Fitting a nanobody to a charged patch on a methyltransferase

Charged side chains on a protein surface are comfortable in water, and a binder that covers them has to offer something in exchange. This site on a methyltransferase domain protein from Bacteriovorax sp. Seq25_V poses that problem, with arginines, a lysine and acidic residues scattered among small polar and hydrophobic ones.

Target: MIQQDESTLLSFEQEKERYSHHNNDSEDPGYIKFLKQLTDPLLDYIDKDARGLDFGCGPGPTISKILAEENISCDNYDPAFFPDKELLATTYDFVTSSEVFEHLHQPREVIENVWSLVRPGGLLAIMTVFYPGNQDEFPKWWYKNDPTHVCFYNEQVFEYIANKLNAEILSMNKKIVILRRAL

Starting nanobody: QVQLAESGGGLVQAGGSLRLSCAASGRTSDIEAMGWFRQAPGKERDFVAGILIESGNTYYADSVKGRFTITRDNYKNTLYLQMDSLKPEDTAVYYCKGRLFDRRTRRDYDVWGQGTLVTVSS

Computed backbone of the complex, before any changes:
Amino acid sequence: MIQQDESTLLSFEQEKERYSHHNNDSEDPGYIKFLKQLTDPLLDYIDKDARGLDFGCGPGPTISKILAEENISCDNYDPAFFPDKELLATTYDFVTSSEVFEHLHQPREVIENVWSLVRPGGLLAIMTVFYPGNQDEFPKWWYKNDPTHVCFYNEQVFEYIANKLNAEILSMNKKIVILRRAL
Amino acid sequence: QVQLAESGGGLVQAGGSLRLSCAASGRTSDIEAMGWFRQAPGKERDFVAGILIESGNTYYADSVKGRFTITRDNYKNTLYLQMDSLKPEDTAVYYCKGRLFDRRTRRDYDVWGQGTLVTVSS
């Protein structure tokens, strides 16, 4: 498990400001192309009538717009920008999460809560920054409740997460992971 | 083919408590989530609280968080809403909702109860 020490962690106000400066721009063709690295393989695994949620969509929801062009329904939730709790009180055929995991201070709690939104047979599609490193430490972080740290992710870490969730890895590279929830 | 029946509504003074029940019958194994909604006169139906059946995770509207508690009895297929520290603005018809997934048709659909009136007097 790779984690930042407390001296490199952003305060809540700095994290909010950083999110604002990295606005996801749904009109930016480069950002759309970047997100299609996740949505393109996701589309191979979902039915045309699938219903999804983009978790942590930020101030400018873009995944849902990309999927709408393929006639795929996708709601938008973000605790700061789109905080409608009703969207969390249901389940989905798929959940997407882009640029969320690298900011988690409580990875187990958040990951398990996001996973609970995925119905049996459904998918969790993740795009995040991968770092090579100390996957042997991640099990300690899985059980740790320390809000002053964030975790680094890589292929071995996602293999560990998939095992803990009893999930199948459908696709994985150095940017994305798609997990399937067992029936 | 799921039916929901609410009970437990009534008149209560501000600061008081009330417990709503929602009995589910029929093909209840298709239910993936349940929740409570409320509708005050002349207003839209608002989300109050919800629970995911598999995980047991609960979610609350900000206006009721800390005052209301949603629970479910799996054996009785009954959803509860414990409402404490009631305020006049909690006055509404309260509806139970079930979110179902039919595996054969692969369709989501909602089932609603008939509603139960809660009146909170000042």

Every structure and outcome here is computed, with a mutation's effect judged from the modelled interface and never measured. Numbering runs sequentially along each chain, without an antibody scheme, and all mutations are in the nanobody.

At the outset, the nanobody's framework and CDR2 cover the target's K85 to T90, N113 and S116, while CDR1 and CDR3 meet its T91, R51 and R119. This design is the first running best.

1. What happens with G50I and Y59I in CDR2, plus R103Y in CDR3? Result: predicted binding is greatly impaired, with no reliable pose. G50 lay just against the target's A89, and Y59 covered L88 and A89. Branched isoleucines may fit poorly here, though the three effects cannot be separated.

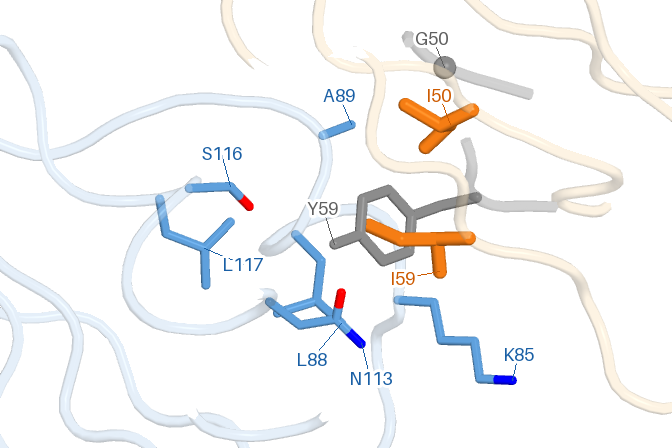
Y59I and G50I near the target's K85, L88 and A89, with old side chains gray, new ones orange and target residues blue. The close-ups each come from a single predicted structure, whose polar contacts are dashed; the text counts only contacts that most of the models share.

2. How do E32R in CDR1, S55Q in CDR2 and D108E in CDR3 fare? Result: they are predicted to impair binding severely. No trustworthy complex emerges, but charge is a suspect: E32 paired with the target's R119, which an arginine would repel. D108E also lengthens the acid that bridged the target's R51 and R119.

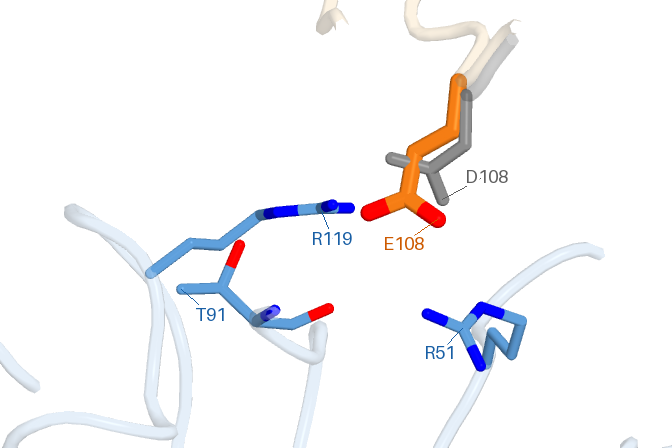
D108E overlaid on the earlier pose, beside the target's R51, T91 and R119.

3. Can R103Y and R106L stand in for two CDR3 arginines? Result: modelled binding drops sharply, and the nanobody's placement becomes uncertain. R103 only grazed the target's P120 and L183, and R106 its D47 and D93. Such light contacts do not explain the loss.

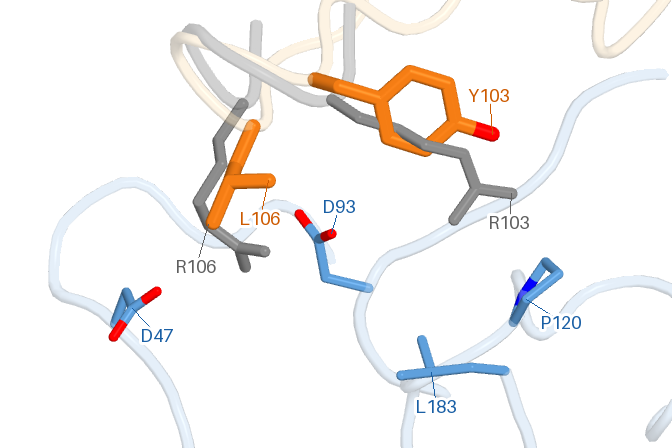
R106L and R103Y on the earlier pose, near the target's D47, D93, P120 and L183.

4. What about the hydrophobic trio E32I, F101L and R103W? Result: predicted binding is about unchanged. I32 gives up the hydrogen bond to the target's T91 and the salt bridge to R119. L101 rests against R119 as phenylalanine did, and W103 finds no lasting partner. The salt bridge appears dispensable.

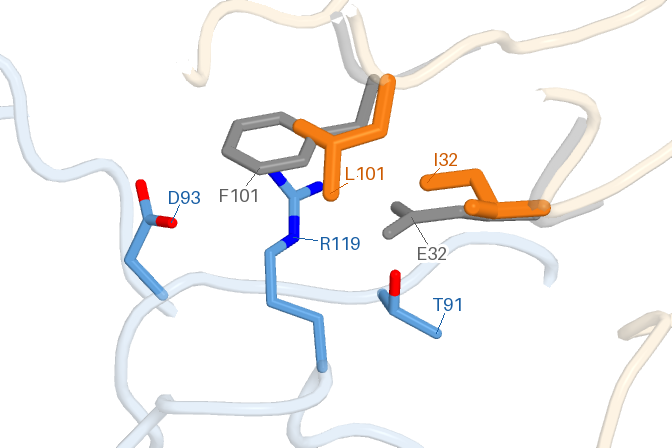
E32I and F101L with the target's T91, D93 and R119.

5. Where do G50S, S55R and D108E lead? Result: to a large predicted impairment, without a dependable pose. G50 and S55 lightly touched the target's A89 and S116, and both gain bulk. D108E keeps its charge but may place it differently against the target's arginines.

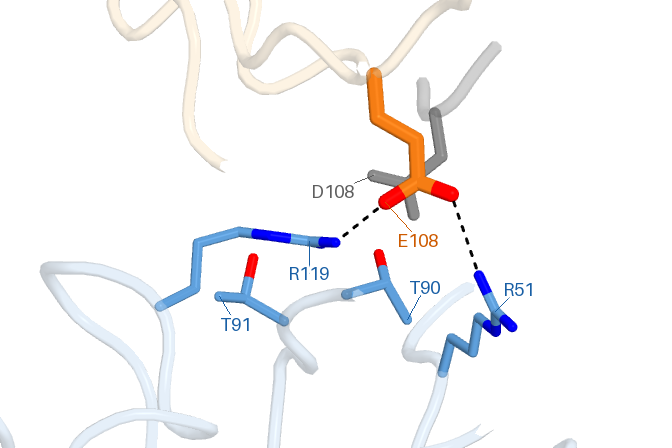
D108E among the target's R51, T90, T91 and R119.

6. What do Y59L and D108W bring? Result: the pair is predicted to leave binding much the same. L59 contacts the target's K85 and L88 but leaves A89. W108 trades its salt bridges for packing against R51, T91, Y92, D93 and R119, and hydrogen-bonds to D93. Elsewhere, the nanobody reaches the target's N-terminus but loses E32's salt bridge, so gains and losses may cancel.

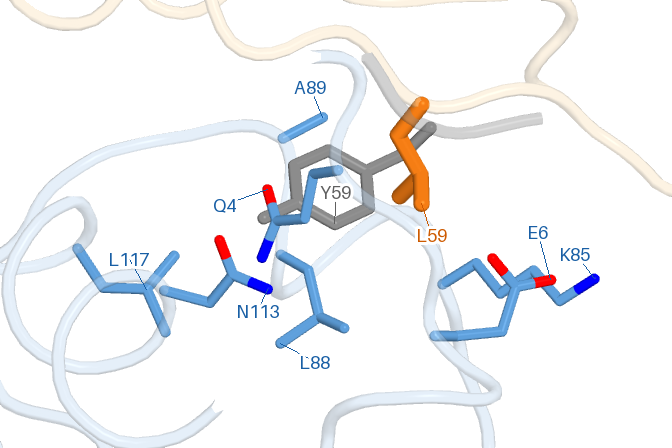
Y59L near the target's K85, L88 and A89.

7. How does D108E do alongside G50P and S55G? Result: expected binding is far weaker, and no clear pose forms. Proline constrains the backbone beside the target's A89, while glycine loosens it near S116. D108E has now appeared in three poor designs, always with other suspects.

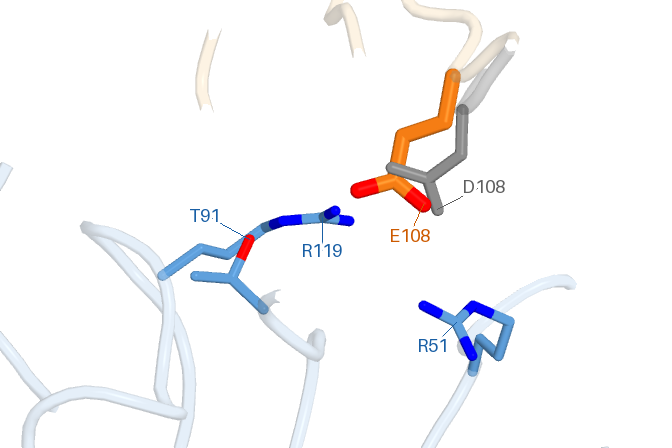
D108E laid onto the earlier pose, with the target's R51, T91 and R119.

8. What if E32L and L52E swap an acid and a leucine between CDR1 and CDR2? Result: the swap is predicted to impair binding heavily, leaving the complex unresolved. L52 sat against the target's A89, T90 and S116, where a carboxylate would probably shed water without finding a countercharge. Since E32I was tolerated in design 4, L52E is the likelier cause.

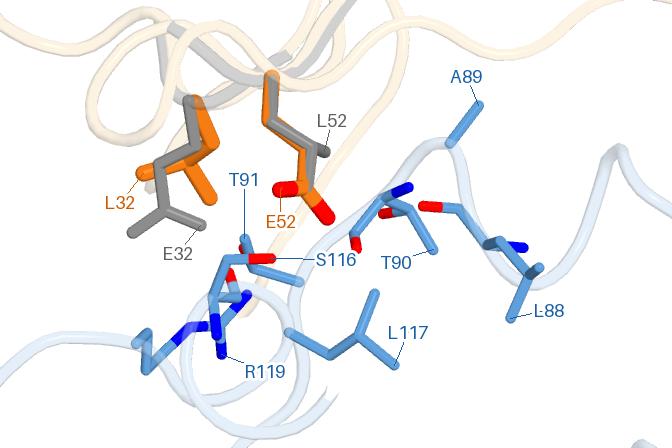
L52E and E32L on the earlier pose, facing the target's A89, T90, T91, S116 and R119.

9. How does the interface take G50D, E54H and R107E? Result: computed binding falls steeply, with no convincing arrangement. G50D puts a charge beside the target's A89, and E54H removes an acid near its R181. R107, in CDR3, had no regular partner, though reversing its charge could still matter.

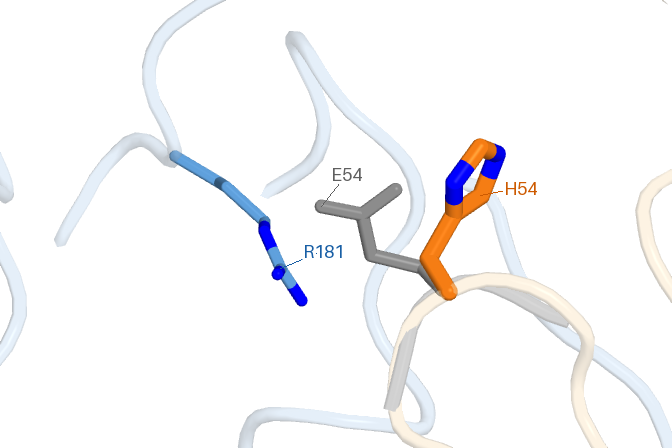
E54H overlaid on the earlier pose, next to the target's R181.

10. What comes of F101W, R106H and D108G, all in CDR3? Result: the set is predicted to improve binding and becomes the running best. The pose shifts, and W101 extends from the target's R119 onto P120 and L183. H106 makes a backbone hydrogen bond with R119, while G108 drops out of contact. The salt bridges from D108, E32 and framework D62 are lost, suggesting that fit matters more here than those charge pairs. No single mutation can take the credit.

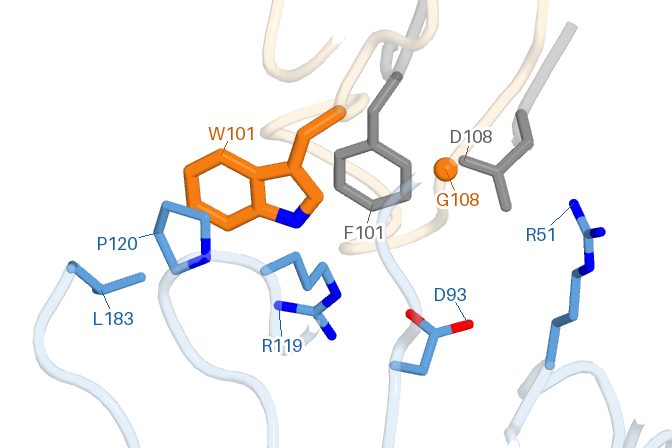
F101W and D108G with the target's R51, R119, P120 and L183.

11. Does the new running best accommodate G50H, L52E and Y59F? Result: binding is predicted to suffer badly, and the pose is undetermined. Y59F removes only a hydroxyl from the ring over the target's L88 and A89. The added bulk at 50 and charge at 52, both beside A89, seem more disruptive.

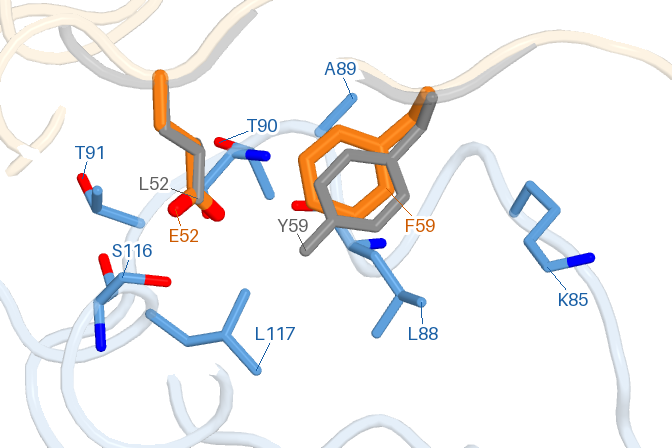
Y59F and L52E on the earlier pose, near the target's L88, A89, T90 and S116.

12. What do the larger CDR2 side chains of S55Y and N57R do? Result: they are predicted to impair binding. Y55 gains packing against the target's S116 and R181, and R57 still hydrogen-bonds to N113. However, position 57 no longer bonds to S116, and the nanobody's E32 leaves the target's P120. The extra bulk may nudge the nanobody out of place.

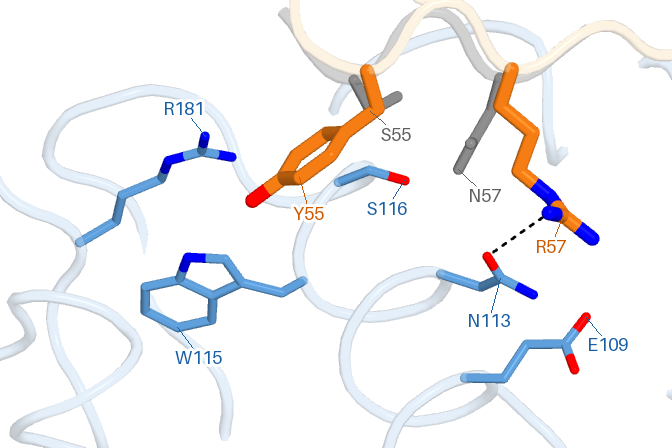
N57R and S55Y beside the target's N113, S116 and R181.

13. How do two tryptophans, Y59W and R99W, perform? Result: predicted binding is much poorer, with no credible pose. R99, in CDR3, sat near the like charge of the target's R51 but also hydrogen-bonded to the backbone of T91. Tryptophan removes the repulsion and probably that bond too, while W59 may crowd the target's L88 and A89.

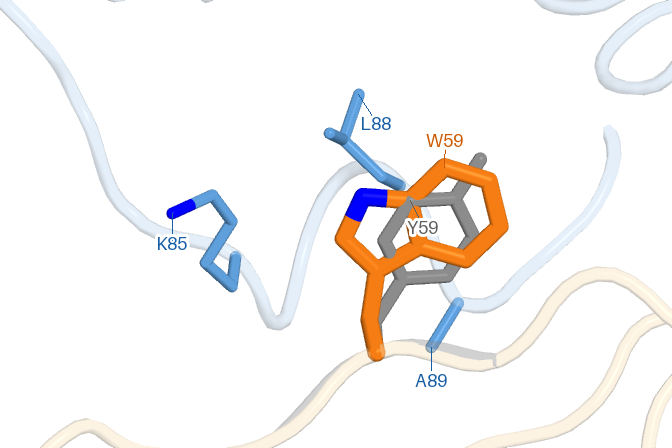
Y59W laid onto the earlier pose, by the target's K85, L88 and A89.

14. What follows when G50W and G108N replace two glycines? Result: a major predicted loss of binding, and no settled complex. Position 108 had no steady contact and accepted tryptophan in design 6, so crowding of the target's A89 by W50 is the more plausible explanation.

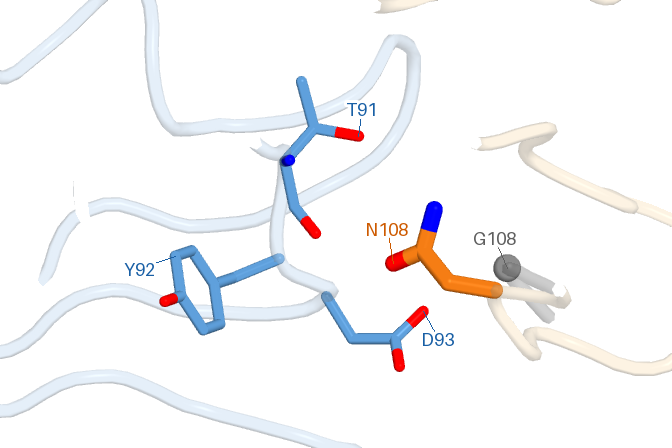
G108N on the earlier pose, near the target's T91, Y92 and D93.

15. And G50F, Y59I and R99H? Result: these are predicted to impair binding greatly, again without a reliable pose. Two mutations reshape the surface over the target's L88 and A89, and histidine may be too short to keep R99's bond to the target's T91.

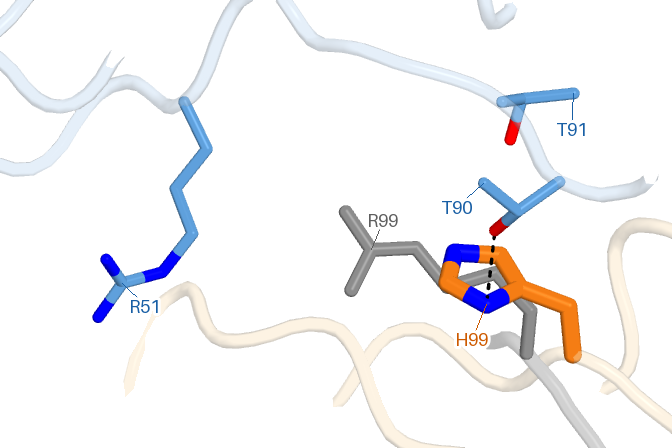
R99H with the target's R51, T90 and T91.

16. What is the effect of W101F and G108S? Result: predicted binding improves, making this the running best. The restored phenylalanine keeps contact with the target's R119, P120 and L183, so that reach does not require tryptophan. S108 brushes T91 and R119. The nanobody's R99 adds a hydrogen bond to T91 and its H106 settles against L183, although E32 leaves P120. CDR3 may simply seat better with this pair.

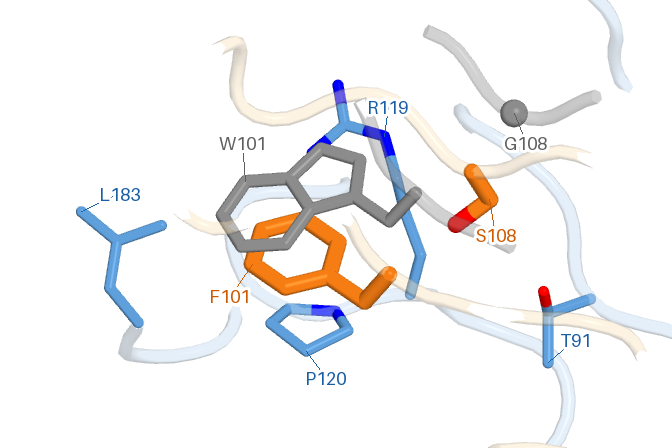
W101F and G108S against the target's T91, R119, P120 and L183.

17. How do N57S and S108Y play out? Result: modelled binding is far worse, and the pose is no longer dependable. The shorter serine may miss N57's hydrogen bond to the target's N113. Tyrosine could crowd T91 and R119, but tryptophan fitted there in design 6, so size alone is not a sufficient explanation.

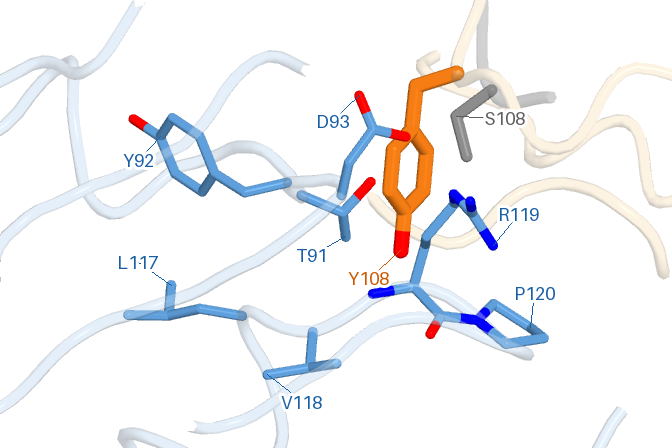
S108Y overlaid on the earlier pose, near the target's T91, D93 and R119.

Design 16 is the best overall. It differs from the start only by R106H and D108S, and has a confidently modelled interface with better predicted binding.

Final nanobody: QVQLAESGGGLVQAGGSLRLSCAASGRTSDIEAMGWFRQAPGKERDFVAGILIESGNTYYADSVKGRFTITRDNYKNTLYLQMDSLKPEDTAVYYCKGRLFDRRTHRSYDVWGQGTLVTVSS

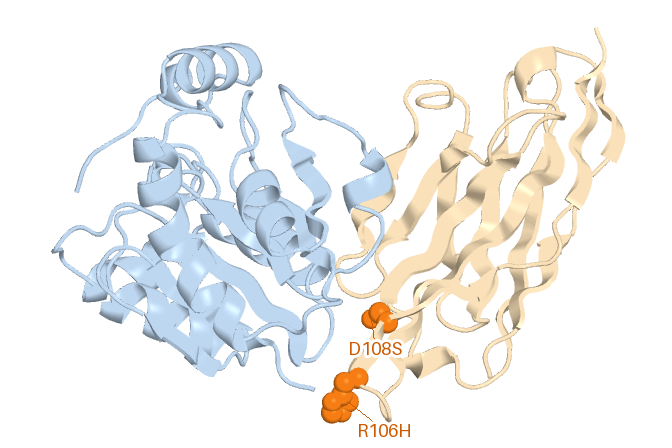
The final complex, with the target pale blue, the nanobody pale orange and the side chains at 106 and 108 as orange spheres.

So what does this target want? The predictions favor aromatic and hydrophobic cover for its K85 to T90 stretch, supplied by the nanobody's F37, F47, L52 and Y59, with glycine kept at 50. Around that patch, the nanobody's N57 hydrogen-bonds to the target's N113, E32 to T91, and R99 to T90 and T91. Its E54 and R107 form salt bridges with the target's R181 and D49.

In CDR3, they favor an aromatic ring at 101 over the target's R119, P120 and L183, together with histidine at 106 and a small neutral residue at 108. They disfavor replacing G50 or R99, glutamate at 52 or 108, and enlarging 55 and 57 together. Each of those warnings comes from combined mutations, so none is established for one position alone.